Mutating a nanobody against a Streptomyces LexA family protein

Target, a LexA family protein from an unclassified Streptomyces (possibly a single domain): MGCVIRLTARRLQILETITAHVAAHGVGPSIRELGGAVGLTSSSSVAHQLTQLERGGCLVRTGRAWSTAELTATAVRRLAASR

Starting nanobody, numbered sequentially along its chain: QVQLQESGGGLVQAGGSLRLSCAASGNISSIFAMGWYRQAPGKERELVASITSSGITIYADSVKGRFTISRDNAKNTVYLQMNSLKPEDTAVYYCAATTLEIIASRYGRVDPFAYWGQGTQVTVSS

The site was a largely helical surface of the target. The nanobody's CDR2 and framework lay along the helix running from target E16 to H25, while CDR1 and CDR3 touched both that helix and target L79, A80 and R83 near the C terminus. All structures and binding effects here are model predictions, and experiments might show otherwise. Each design was made from the template, the best design up to that point, and compared with it. Mutations always refer to the nanobody.

1. The first design combined I56D in CDR2 with P112V in CDR3. I56 had rested against target E16, and P112 against target A23. With these mutations, the nanobody was predicted to grip the target less well, and the template stayed. The model could not place it reliably. An aspartate beside E16 may have been repelled, although the valine could also have contributed.

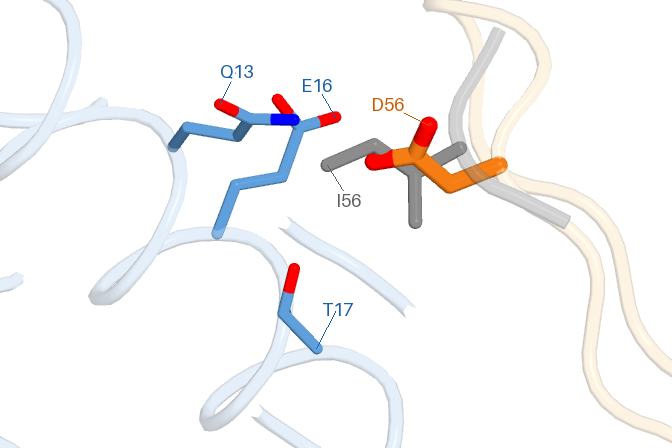
I56D is shown near target Q13, E16 and T17, with the old side chain gray, the new one orange and target residues blue. Throughout, dashed lines are the polar contacts of just the one model drawn; the text counts only contacts that most of the models share.

2. F32G in CDR1 was paired with S53V in CDR2. F32 had covered target E16, T19 and A20, and S53 had formed a hydrogen bond to target R83. What the pair did was sharply reduce predicted binding, and it was dropped. No dependable complex emerged. Glycine has no side chain and valine no hydroxyl, but the effects of the two changes could not be separated.

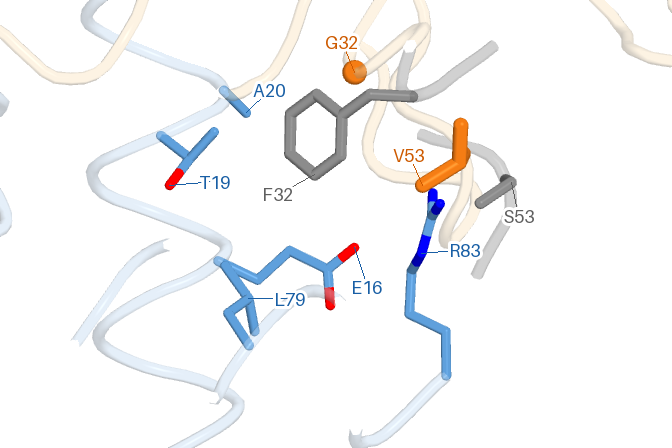
F32G and S53V are shown with target E16, T19, A20, L79 and R83.

3. I28V in CDR1 and V110K in CDR3 replaced residues that had no consistent contact with the target. The nanobody with both was a stronger predicted binder and became the template. Neither new residue made a lasting contact, and nanobody I103 lost its contact with target A23, so the contacts did not explain the gain.

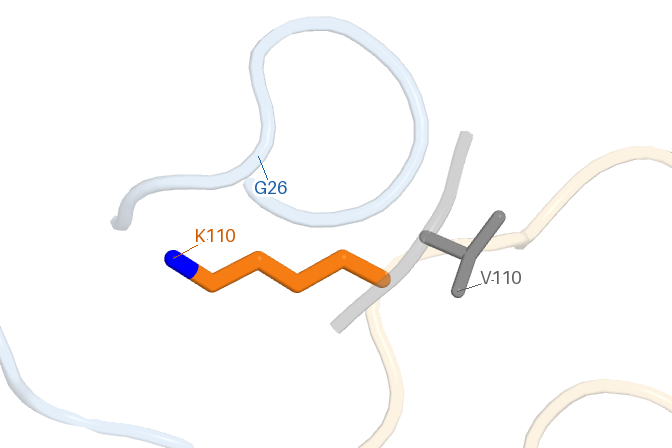
V110K is shown with target G26.

4. F32E was combined with L100Y in CDR3. In the template, F32 lay against target E16, T19, A20 and R83, and L100 against target V76, L79 and A80. Against the target, these mutations made for a far worse predicted binder, and neither was kept. The binding position became uncertain. A carboxylate near E16, a bulky ring in the space that leucine had filled, or both may have been responsible.

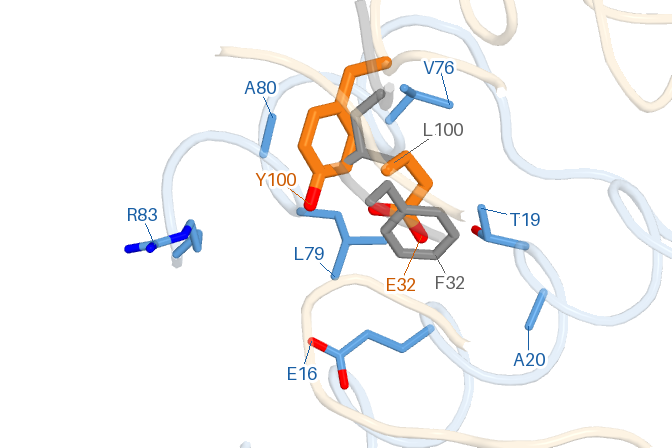
L100Y and F32E are shown with target E16, T19, A20, V76, L79, A80 and R83.

5. F32Y added a hydroxyl to the same CDR1 ring, while I58S shortened a CDR2 residue that had touched target H21, A24 and H25. With both, the nanobody was expected to grip far more weakly, and the template stood. The model found no arrangement it could trust. Loss of the isoleucine's nonpolar surface was one plausible cause, but the tyrosine's share was unknown.

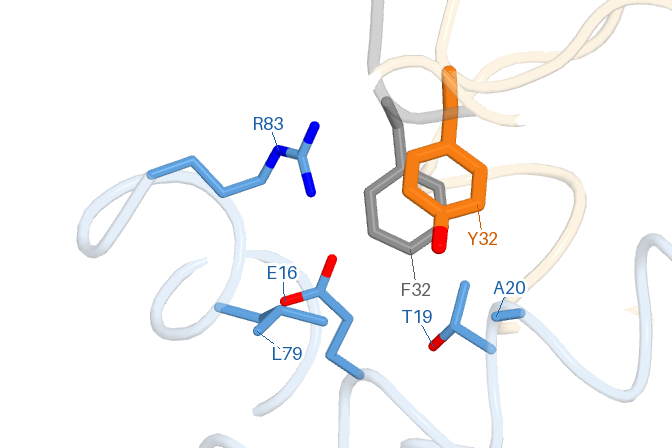
F32Y is shown with target E16, T19, A20, L79 and R83.

6. A33I enlarged a CDR1 residue that had no regular target contact, and S53R replaced the serine bonded to target R83. Their joint effect was to boost predicted binding, and both were carried forward. I33 reached target A20, and R53 formed hydrogen bonds to the backbone of target L79 and A80. Nanobody F32 shifted from target A20 and R83 toward L79, and L100 gained target T19. Arginine suits the exposed carbonyls at the end of a helix, and isoleucine may have filled a gap, but neither was tested alone.

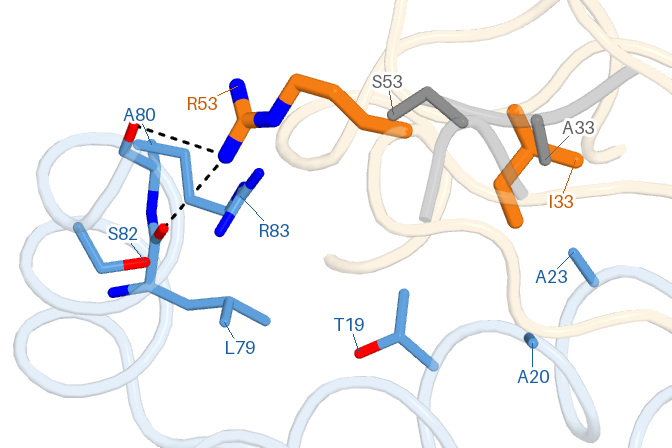
S53R and A33I are shown with target T19, A20, A23, L79, A80, S82 and R83.

7. I58N put an amide in place of the isoleucine lying over target A20, H21 and A24. This nanobody was a weaker predicted binder than the template and was set aside. N58 kept A24 and formed a hydrogen bond to target H25, but no longer covered A20 or H21. Nanobody R53 also lost its bonds to the target backbone, and S54 its backbone bond to target E16. The new polar contact apparently did not repay these losses.

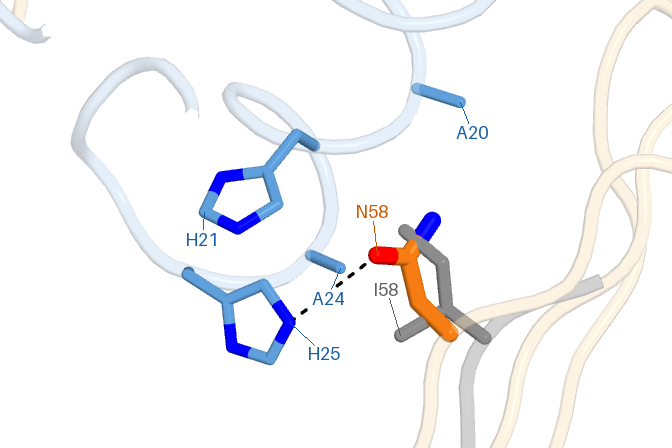
I58N is shown with target A20, H21, A24 and H25.

8. I58S, this time alone, replaced the same isoleucine over target A20, H21 and A24. It made for a far worse binder in the model and was discarded. The serine only grazed target A24 and H25. Together with the asparagine result, this suggested that the position needed a sizeable nonpolar side chain to cover the helix. I58S might therefore have been enough to account for design 5.

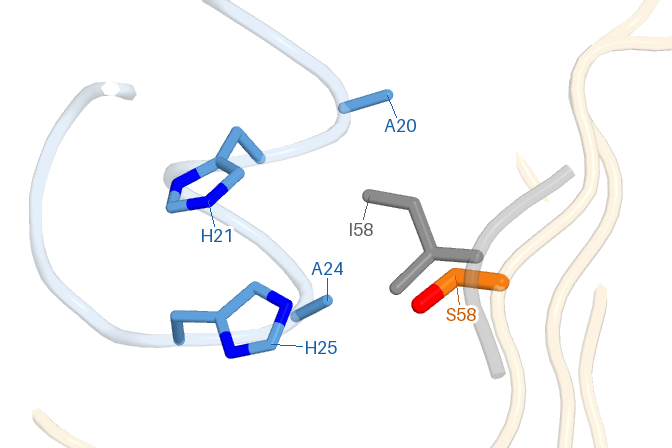
I58S is shown with target A20, H21, A24 and H25.

9. I33W was paired with S54K in CDR2. I33 had touched target A20, and S54 had bonded to target E16 through both its backbone and its side chain. With these mutations, the predicted grip was much weaker, and the template was retained. No reliable complex was obtained. Although lysine complements glutamate in charge, either large side chain may have crowded the helix.

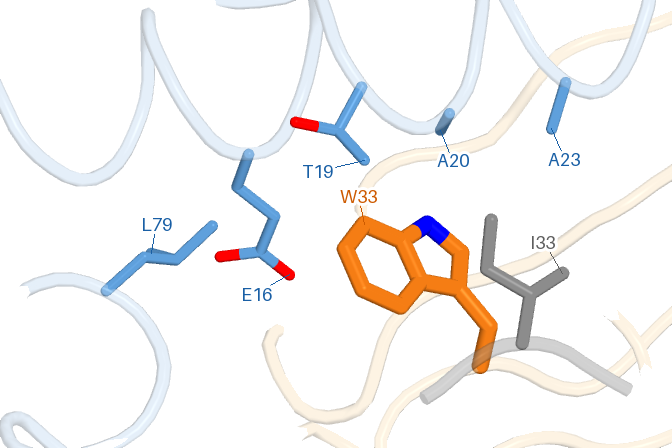
I33W is shown with target E16, T19, A20, A23 and L79.

10. L100T and F113L both altered CDR3. L100 had nestled among target T19, V76, L79 and A80, and F113 had leaned on target A23. Together they greatly reduced computed binding and were not kept. T100 retained only A80, and L113 had no stable contact. Nearby, nanobody I103 lost target A23 and Y107 lost target V22. The smaller side chains probably left nonpolar surface uncovered and loosened the loop.

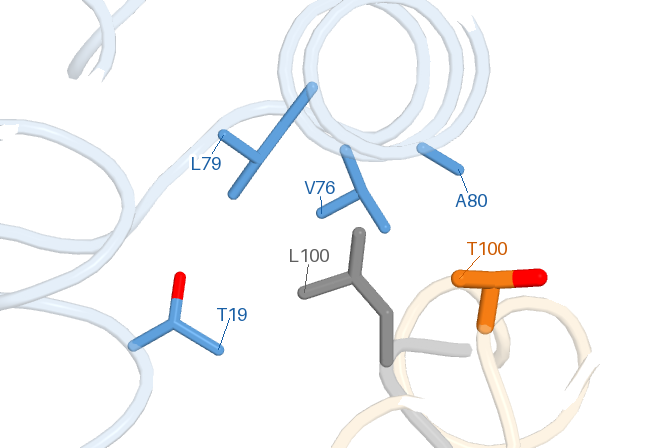
L100T is shown with target T19, V76, L79 and A80.

11. S54G removed the hydroxyl that had bonded to target E16. The resulting nanobody was a stronger predicted binder and became the template. G54 preserved the backbone hydrogen bond to E16. Nanobody T52 gained target A20, R53 came against target R83, and I33 moved from target A20 to T19. The hydroxyl was thus dispensable, and glycine's small size and flexibility may have let CDR2 settle more closely.

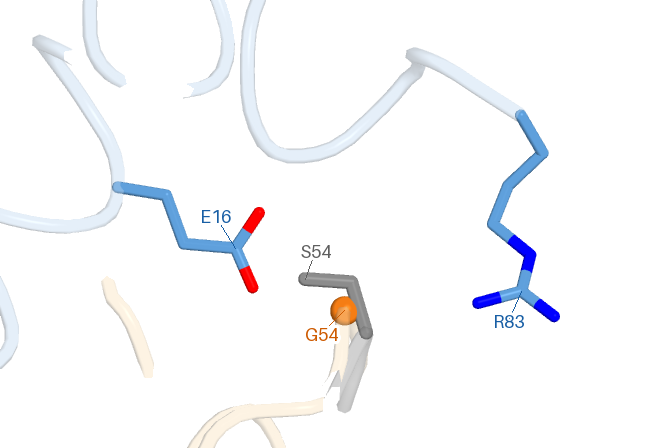
S54G is shown with target E16 and R83.

12. G108S added a side chain to a CDR3 residue that had only brushed target G26. Against the target, it made for an essentially unchanged predicted binder, so the template kept its glycine. S108 formed no persistent contact, which suggested a position at the fringe of the interface.

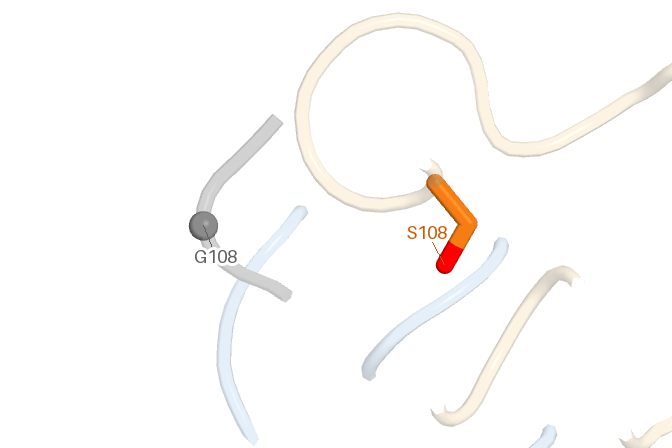
G108S is shown with the old nanobody laid onto the new pose, with no target residue close enough to be drawn.

13. L100I was combined with F113L. In this template, L100 touched target T19, L79 and A80, while F113 made only glancing contact with target A23. With the pair, the nanobody was predicted to grip less well, and both were dropped. I100 touched target V76 and A80 but not T19 or L79, and L113 again had no firm contact. Nanobody Y107 lost target V22 and E70 and its bond to the backbone of target L71. Isoleucine branches nearer the backbone than leucine and may have fitted differently, but F113L, shared with design 10, could also have unsettled the loop.

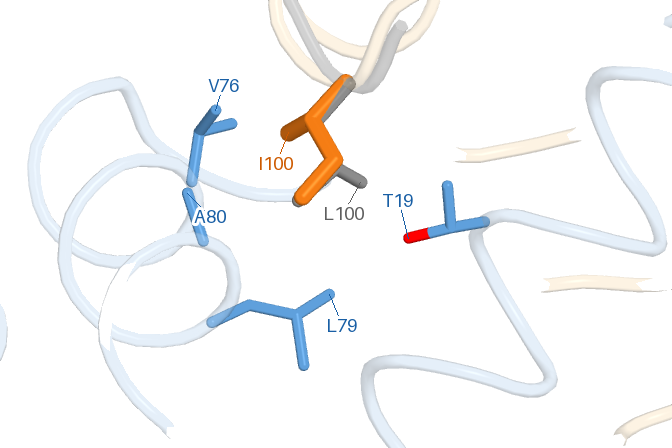
L100I is shown with target T19, V76, L79 and A80.

14. A104R and P112Y enlarged CDR3 residues. A104 had scarcely reached target V76, and P112 had rested on target A23. What they did together was raise predicted binding, giving a new template. R104 formed a hydrogen bond to the backbone of target L71 and lay along target T72, A73 and V76. Y112 covered target V22 as well as A23, and nanobody L100 regained target V76. The gain probably came from widening the interface, though it could not be divided between the mutations.

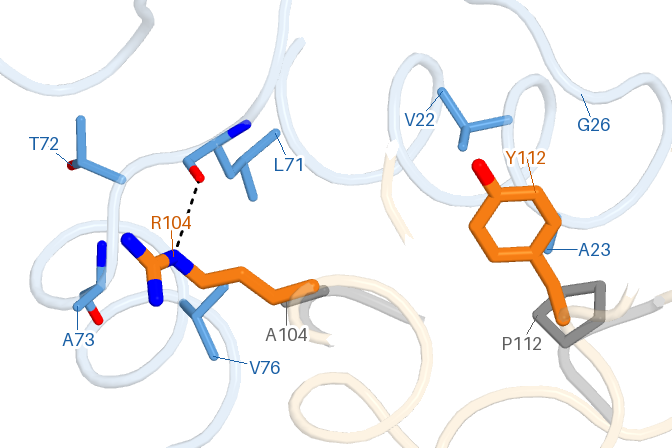
A104R and P112Y are shown with target V22, A23, G26, L71, T72, A73 and V76.

15. F32S removed the ring that now touched target E16, L79 and R83. The nanobody with this mutation was comparable to the template in predicted binding, and the template was left as it was. S32 made no sustained contact, nanobody I33 returned from target T19 to A20, and L100 and I103 each lost some contact. The ring was apparently not essential in this template, a caution against attributing designs 2, 4 and 5 to position 32 alone.

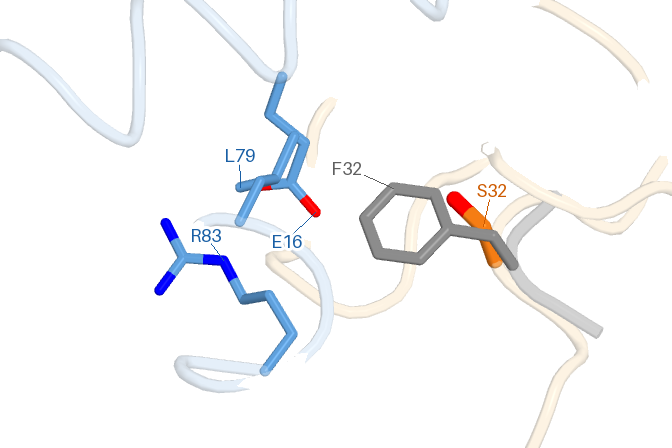
F32S is shown with target E16, L79 and R83.

16. G54F was paired with L100E. G54 had bonded to target E16 through its backbone, and L100 had contacted target T19, V76, L79 and A80. These mutations made for a far worse predicted binder and were rejected. F54 kept the backbone bond and lay against target E16 and R83, whereas E100 held only A80. Placing a charge on a mostly nonpolar patch was a likely cost, although the phenylalanine may also have strained CDR2.

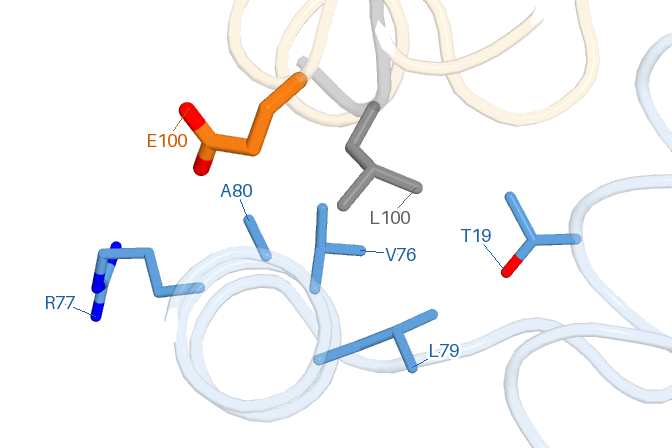
L100E is shown with target T19, V76, R77, L79 and A80.

17. Y107R was combined with Y112P, which restored the original proline. Y107 had touched target V22 and E70 and bonded to the backbone of target L71, while Y112 had covered target V22 and A23. With both mutations, the predicted grip weakened, and the template stayed. R107 kept V22 and E70 but bonded to the backbone of target S67 and A69 instead. P112 touched only A23, and nanobody I103 gained V22. Reduced aromatic cover around V22 may explain the decline, with either mutation contributing.

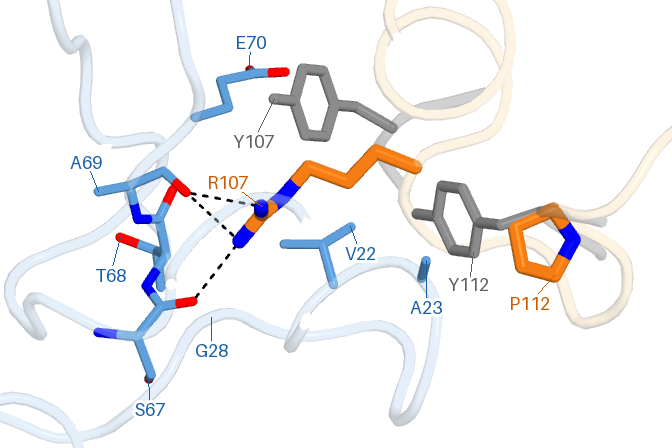
Y107R and Y112P are shown with target V22, A23, G28, S67, T68, A69 and E70.

The best design overall was design 14, which carried I28V, A33I, S53R, S54G, A104R, V110K and P112Y. It was predicted to bind far better than the starting nanobody, and its interface was modelled with confidence.

Final nanobody: QVQLQESGGGLVQAGGSLRLSCAASGNVSSIFIMGWYRQAPGKERELVASITRGGITIYADSVKGRFTISRDNAKNTVYLQMNSLKPEDTAVYYCAATTLEIIRSRYGRKDYFAYWGQGTQVTVSS

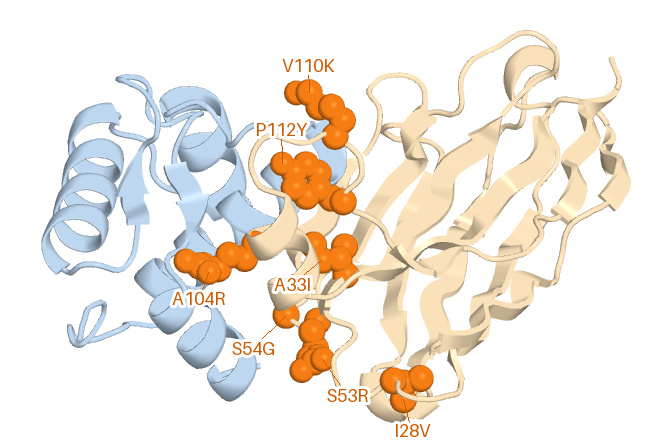
The final complex is shown with the target pale blue, the nanobody pale orange and the side chains that differ from the start as orange spheres.

For this target, the predictions favored nonpolar cover of the helices, bordered by hydrogen bonds. The clearest preference was for isoleucine at nanobody position 58, over target A20, H21 and A24. Leucine at 100 sat among target T19, V76, L79 and A80, and every design replacing it fared worse, though each carried a second mutation. Nanobody I33, I103, Y112 and F113 covered target T19, V22 and A23 between them. Target E16 was held by the hydroxyl of nanobody T52 and the backbone at 54, where glycine was preferred to serine, with I56 alongside. At the edges, the favored designs had arginine at 53 near the target's C terminus, and arginine at 104 and tyrosine at 107 bonded to the backbone of target L71. Positions 32 and 108 tolerated serine.

The predictions argued most directly against small or polar residues at 58. On the weaker evidence of paired mutations, they also discouraged acidic residues near target E16, polar or charged residues at 100, very bulky residues at 33 and 54, and the loss of aromatic rings from CDR3.